# A minibinder against a Silvimonas universal stress protein

The starting design is an 84-residue minibinder that lays its first strand and first helix against the target, a nucleotide-binding universal stress UspA family protein from Silvimonas, or possibly one domain of it.

Target: MSTILVPVDGSAAAMHAMQFAARLALHDSSLKLQLLNVQSPTLAGSLLEGIGSTVPLHQIMREQGEAVLEPYVKELTGRGIPFDAQVRNGRAADVICNHARSHNALRIVMGTAGTPASNYLFGSVAYAVVAESPVPVTLVK

Starting design: REIFLDIVADEFTEKDLKDIADFVQRLFSNNDVDQIHLTLIAISEGRTDPLMLNVEKQPDGSARVPGKAFRFSGGKLEFLAEIN

Backbone model:
Amino acid sequence: MSTILVPVDGSAAAMHAMQFAARLALHDSSLKLQLLNVQSPTLAGSLLEGIGSTVPLHQIMREQGEAVLEPYVKELTGRGIPFDAQVRNGRAADVICNHARSHNALRIVMGTAGTPASNYLFGSVAYAVVAESPVPVTLVK
Amino acid sequence: REIFLDIVADEFTEKDLKDIADFVQRLFSNNDVDQIHLTLIAISEGRTDPLMLNVEKQPDGSARVPGKAFRFSGGKLEFLAEIN
């Protein structure tokens, strides 16, 4: 089976991206989706400090990533689309591009932006992935 | 070096197309990229309407689609003419 890598962050654009990739898989039984959430150690560390948690950083990152993945996993399971899901740690664009390379992904399908800080259509992760990807990239609004 | 990029939306607004143009320009300006194979895919009522573009970096760093002229109007990129 050929893999479409679908990075997700809980944004609306990520949901649209997953739904577009799912549509591709519905029309091509040779396709499998791979959901990926990337947790930033810096962001997770800030969250720990804000809530005063005594839980180890790695457990927080896993729990946050699993929470992000949950709506996507639920939808793909309900639609019977073949997929797996992973939480990884690091800089999002690096993790995404390295994952696509090491797993021989056919392409990356992701949202144009995550949590937009401006009116601009494209987020910094989308830009970095497109600039550095070893495979074709599909950005979904 | 070449980039293969699809951009998908239900519809592309005028602002979306301006942001896409800027995005392509930034890729050329900040990276060792000579060509971008850009496909714009509009999903309307379950249909796709792909527009495939080969975007080339010009000597001044700007972006050009060889042989085609376009106009942005009413939220759509409208093909006007072939050019040489």
């Amino acid at each position: 089976m050929s893999t479409i890598l679908v990075p997700v962050d809980g944004s609306a654009a990520a949901m649209h991206a997953m739904q577009f990739a799912a549509r591709l898989a519905l029309h091509d039984s040779s396709l499998k989706l791979q959901l990926l959430n990337v947790q930033s150690p810096t962001l997770a560390g800030s969250l720990l400090e804000g809530i005063g948690s005594t839980v180890p950083l790695h457990q927080i990152m896993r729990e946050q990533g699993e929470a992000v993945l949950e709506p996507y996993v639920k939808e793909l399971t309900g639609r019977g689309i073949p997929f797996d899901a992973q939480v990884r740690n690091g800089r999002a664009a690096d993790v995404i591009c390295n994952h696509a390379r090491s797993h021989n992904a056919l392409r990356i399908v992701m949202g144009t932006a995550g949590t937009p800080a401006s009116n601009y259509l494209f987020g910094s992760v989308a830009y970095a992935v497109v600039a550095e990807s070893p495979v074709p990239v599909t950005l979904v609004k | 070096r070449e980039i293969f990029l699809d951009i998908v939306a239900d519809e592309f607004t005028e602002k979306d197309l301006k942001d896409i143009a800027d995005f392509v320009q930034r890729l050329f300006s900040n990276n060792d990229v000579d060509q971008i194979h850009l496909t714009l895919i509009a999903i309307s009522e379950g249909r796709t309407d792909p527009l495939m573009l080969n975007v080339e970096k010009q000597p001044d760093g700007s972006a050009r689609v060889p042989g085609k002229a376009f106009r942005f109007s009413g939220g759509k990129l409208e093909f006007l003419a072939e050019i040489n």

Binder F4, D6 and V8 form backbone hydrogen bonds along the target's last strand and tail, V137 to K141. Binder L5, I7, I20, F23 and L27 cover a hydrophobic surface formed by target F122, Y127, V130, A131 and L139, while V8 and I43 meet target F20. Salt bridges join binder D6 to target R107 and binder D16 to target K141.

All complexes described here are computed models, and all binding outcomes are predictions rather than measurements. Mutations always refer to binder residues.

## 1. D19->E and D22->E

This mutant is likely to bind about as well as the starting design. In the first helix, E19 keeps the hydrogen bond to target L121's backbone, but both lengthened side chains lose target Y120. Binder R26 also loses its bond to Y120, suggesting that this ring contributes little. The starting design stays.

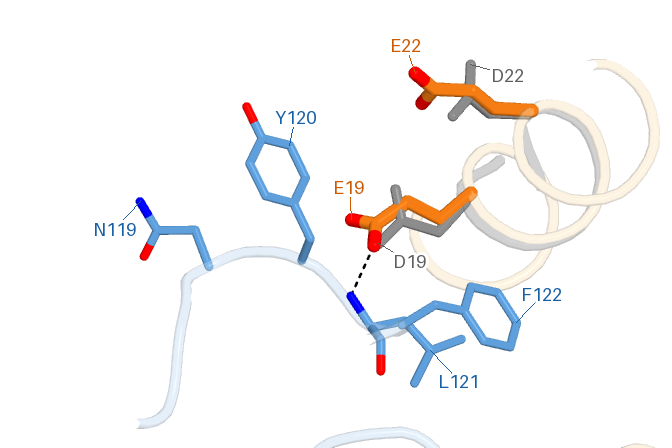
D19->E and D22->E near target N119, Y120, L121 and F122, with old side chains gray, new ones orange and target residues blue. In every panel, a dashed line is a polar contact in that particular model; the description keeps to bonds found in a majority of the models.

## 2. I20->V

Predicted binding is unchanged with I20->V. Valine is one carbon smaller, yet still reaches target F122 from the first helix. The mutation is not kept.

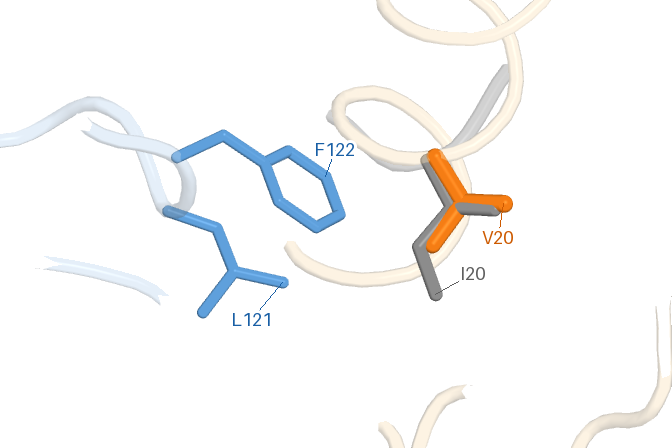
I20->V beside target L121 and F122.

## 3. S44->K

With S44->K, modeled association is on par with the best design so far. Neither side chain engages the target from this spot on the second strand, so the added charge has no evident partner. Serine stays.

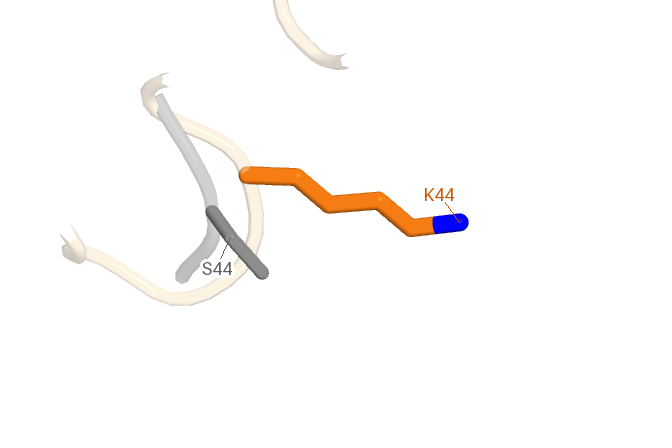
S44->K, with no target residue close enough to draw.

## 4. D10->E

The D10->E mutant should bind about as avidly as the best design so far, by prediction. It lengthens a loop side chain while preserving its charge, and neither acid holds a target contact. It is set aside.

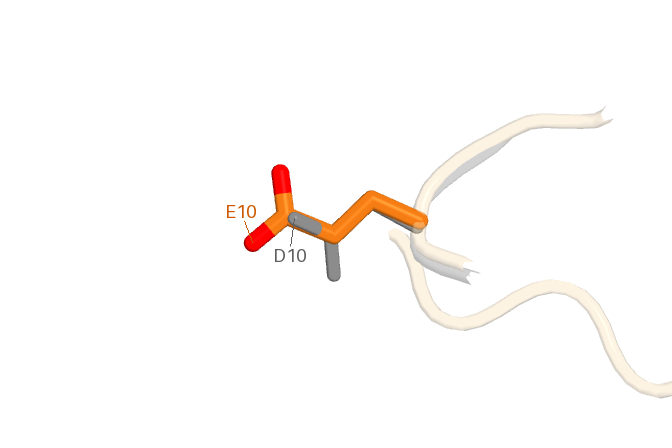
D10->E, with no target residue within drawing range.

## 5. A9->M and R26->H

Computed binding is unchanged for this pair, which is not retained. On the first strand, M9 extends alanine's contact with target K141 to include L121, while binder D16 loses both residues and its salt bridge. In the helix, H26 keeps target Y127 but gives up the hydrogen bond to Y120. Gains and losses may cancel.

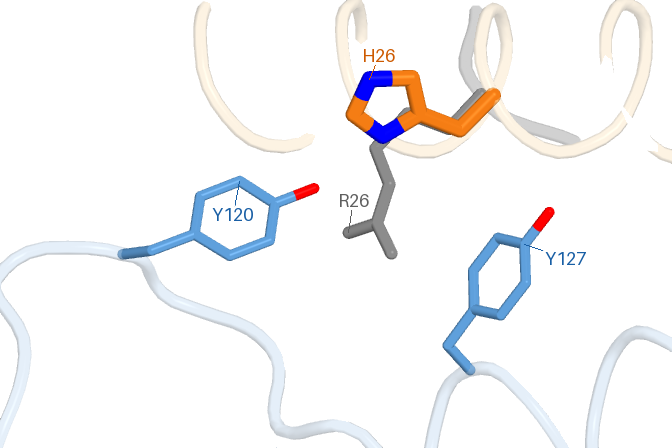
R26->H beside target Y120 and Y127.

## 6. R1->Y and I43->M

This mutant's predicted association matches that of the best design so far. Terminal Y1 preserves the hydrogen bond to target A131's backbone. On the second strand, flexible M43 keeps target F20 and also reaches R23, while binder N30 gains a bond to target Y127. The additions bring no evident benefit, and neither mutation is kept.

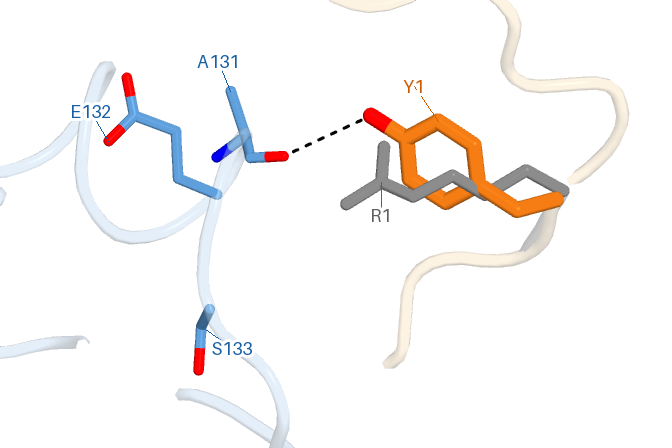
R1->Y near target A131, E132 and S133.

## 7. K15->L

The K15->L mutant is expected to bind about as well as the best design so far. Leucine cannot donate lysine's hydrogen bond to the backbone of target N119 and only grazes that residue. This helix contact appears dispensable, though lysine stays.

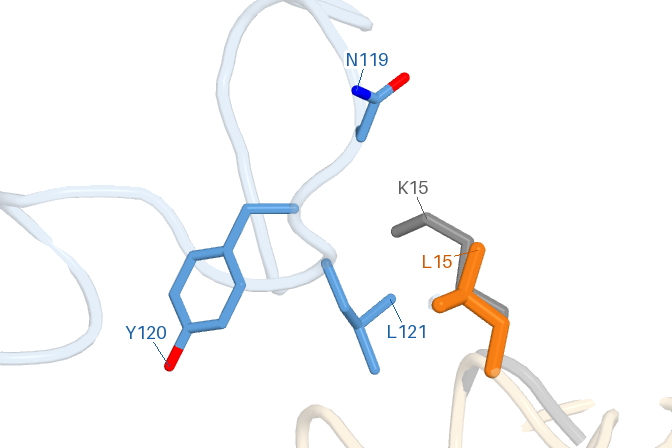
K15->L near target N119, Y120 and L121.

## 8. I7->L

In the model, I7->L leaves binding unchanged. Leucine retains the first strand's contact with target F122 and adds L139. Either greasy isomer seems to suit this surface, and isoleucine remains.

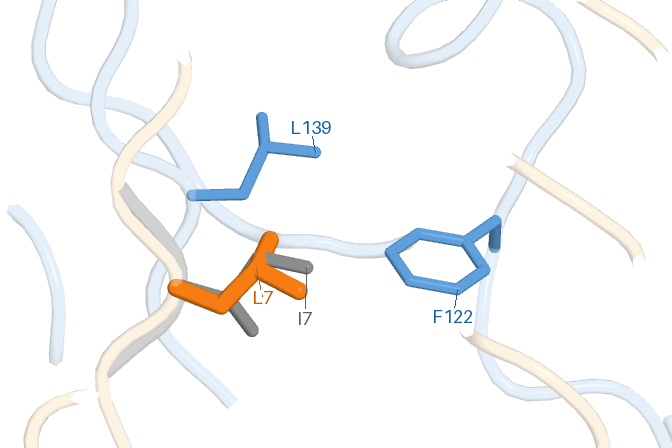
I7->L beside target F122 and L139.

## 9. D32->P

With D32->P, predicted association is favored over the best design so far, and this mutant takes its place. Neither residue has a persistent target contact, so the contacts do not explain the gain. Proline restricts backbone motion and may steady the loop following the first helix.

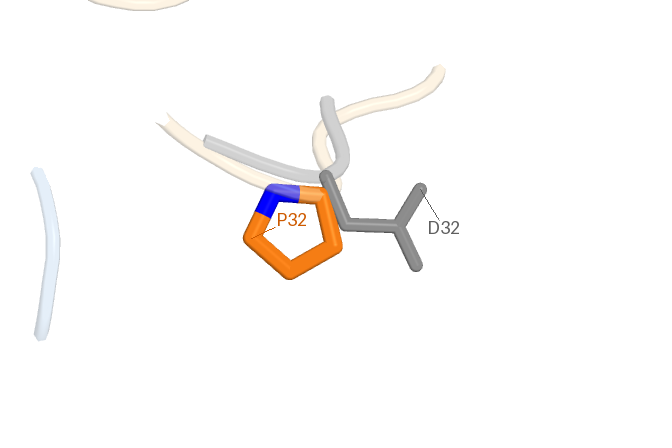
D32->P, with no target residue near enough to show.

## 10. I7->L and H37->R

This mutant is predicted to bind less avidly than the best design so far and is dropped. L7 again meets target F122 and L139, while position 37, on the second strand, engages the target in neither form. Since I7->L alone was neutral before D32->P, suspicion falls on H37->R, although the contacts offer no mechanism.

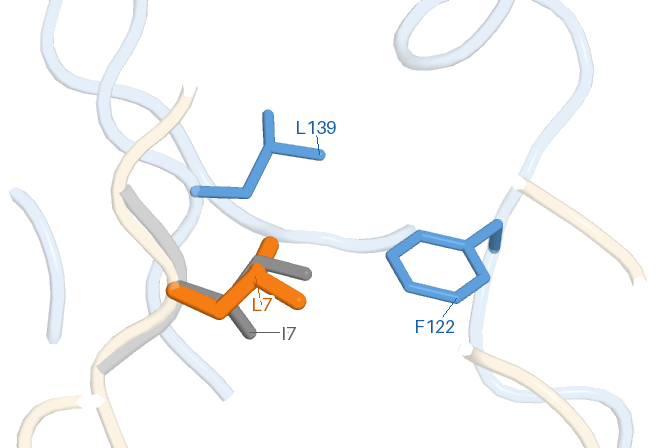
I7->L against target F122 and L139.

## 11. I7->K

Predicted binding is severely impaired by I7->K, which is discarded. The hydrophobic contact with target F122 gives way to a positive charge near target K141, and the binder settles differently. Its D6 loses the R107 salt bridge and backbone bonding to V137, and its L5 leaves V130, although its I41 finds target F20. Repulsion and lost packing probably unsettle the strand pairing together.

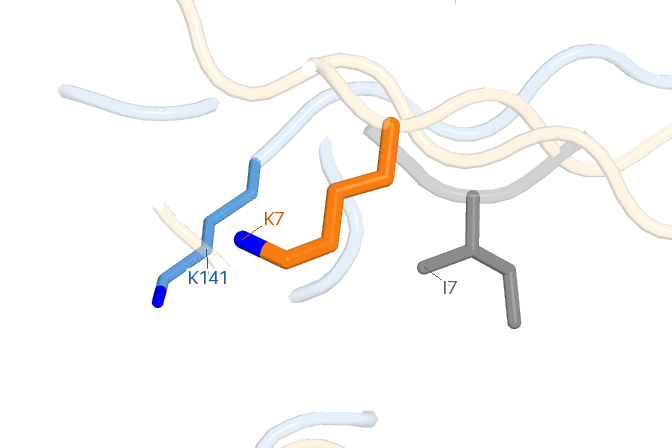
I7->K near target K141, with the old binder laid onto the new pose.

## 12. L5->N

With L5->N, modeled association is disfavored relative to the best design so far. On the first strand, asparagine still touches target V130 and gains a hydrogen bond to V137's backbone, but loses L139. The bond apparently cannot repay placing a polar amide on a hydrophobic surface. Leucine stays.

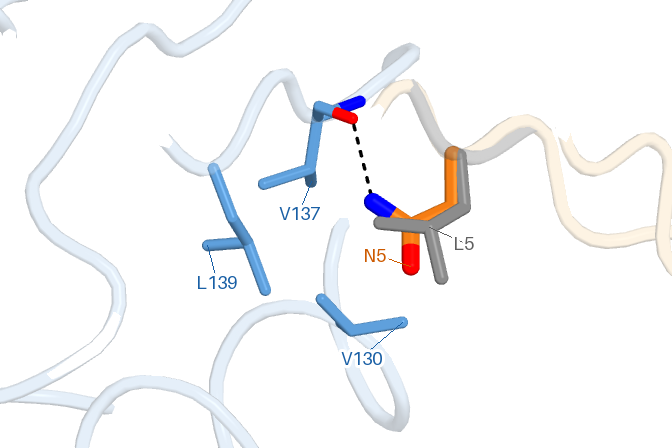
L5->N among target V130, V137 and L139.

## 13. I20->M

The I20->M mutant is expected to bind less avidly than the best design so far and is not kept. Methionine still meets target F122, so the contacts leave the loss unexplained. Given that valine was tolerated, this helix site may prefer a compact, branched side chain to a long, flexible one.

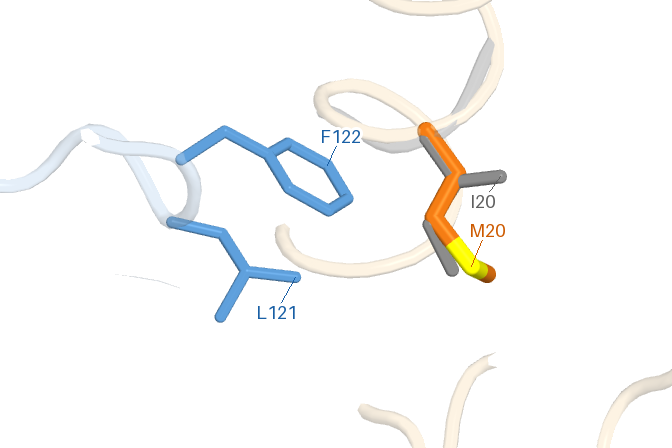
I20->M beside target L121 and F122.

## 14. I43->H

Computed binding is impaired by I43->H, so isoleucine remains. Histidine only brushes target F20, against which isoleucine rests. Methionine held that contact in a neutral double mutant, suggesting that F20 prefers a nonpolar partner to a polar ring.

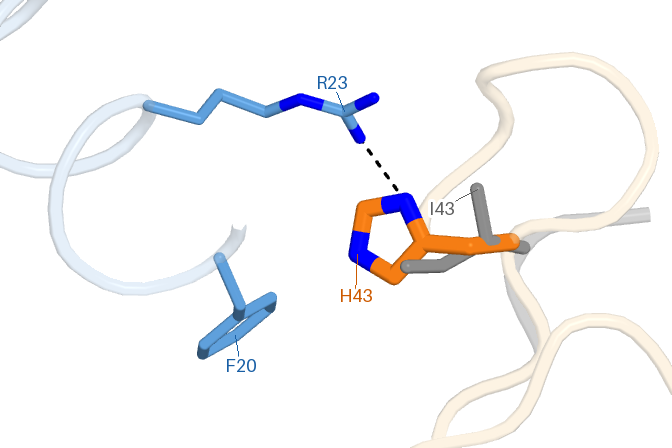
I43->H near target F20 and R23.

## 15. P50->I and P66->V

This mutant's predicted association is favored, making it the best design so far. The positions lie on the third and fourth strands and make no lasting target contact before or after. Proline lacks the backbone NH used in sheet hydrogen bonding, whereas isoleucine and valine suit strands, so the binder's fold may benefit. Neither mutation can be credited alone.

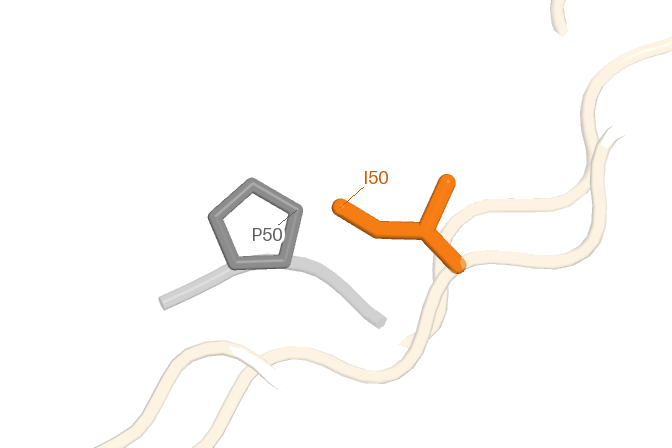
P50->I, with the old binder laid onto the new pose and no target residue close enough to draw.

## 16. N31->D

The N31->D mutant is likely to bind about as well as the best design so far. Aspartate preserves this loop's hydrogen bond to target Y127, whose hydroxyl can donate to an acid or an amide. Elsewhere, binder L5 gains target V137 and binder F23 loses L139. Asparagine stays.

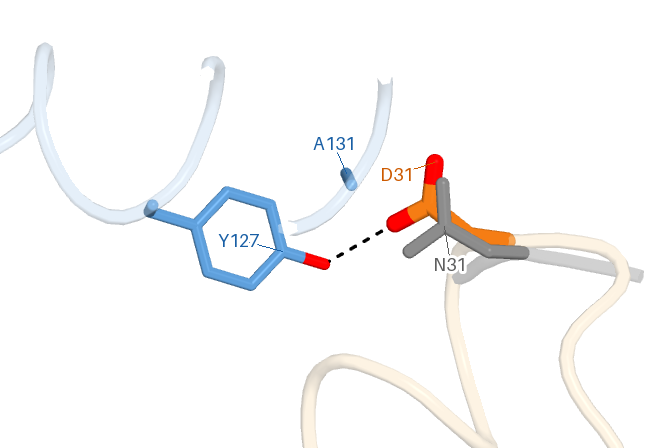
N31->D near target Y127 and A131.

## 17. R26->K

Predicted binding is unchanged with R26->K, which is not adopted. Like histidine earlier, lysine keeps the packing and backbone hydrogen bond with target Y127 but loses Y120, again suggesting that the Y120 bond is optional.

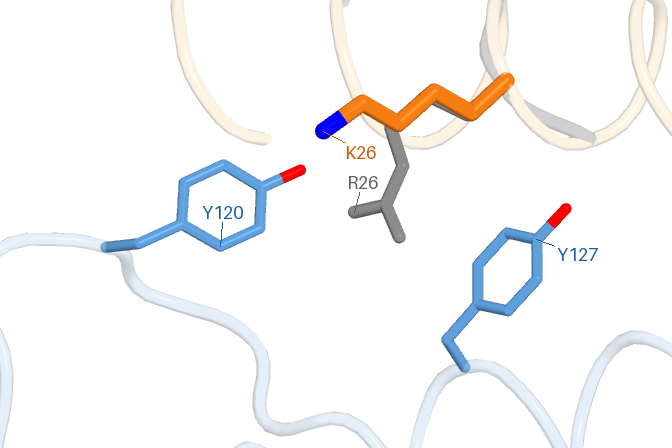
R26->K beside target Y120 and Y127.

## The final design and what the target wants

The best design overall carries D32->P, P50->I and P66->V and is predicted to bind far better than the start, with a confidently modeled interface.

Final design: REIFLDIVADEFTEKDLKDIADFVQRLFSNNPVDQIHLTLIAISEGRTDILMLNVEKQPDGSARVVGKAFRFSGGKLEFLAEIN

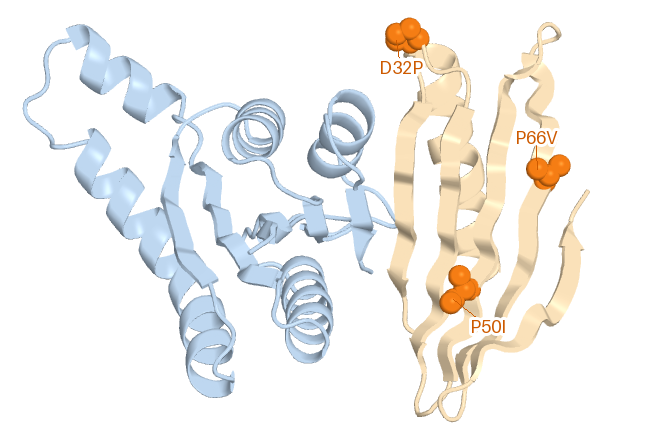
The final complex, with target pale blue, binder pale orange and side chains that differ from the start as orange spheres.

The predictions favor a binder strand, F4 to V8, paired along target V137 to K141, beside a helix whose F23 and L27 cover target Y127 and V130. These helix residues and the acidic D6 facing target R107 persist in the final design, but were never varied.

The clearest preferences are hydrophobic: leucine at binder position 5 for target V130 and L139, isoleucine or leucine at 7 and isoleucine or valine at 20 for target F122, and a nonpolar residue at 43 for target F20. The models argue against polar replacements at 5 and 43, methionine at 20, probably arginine at 37, and above all positive charge at 7, near target K141.

Polar contacts from binder positions 15, 19, 22, 26 and 31 are more forgiving, but none of the changes there improves predicted binding. The predicted gains come from outside the contact surface, favoring proline in the loop at 32 and strand-forming residues in place of the prolines at 50 and 66, plausibly because they support the fold that presents the interface.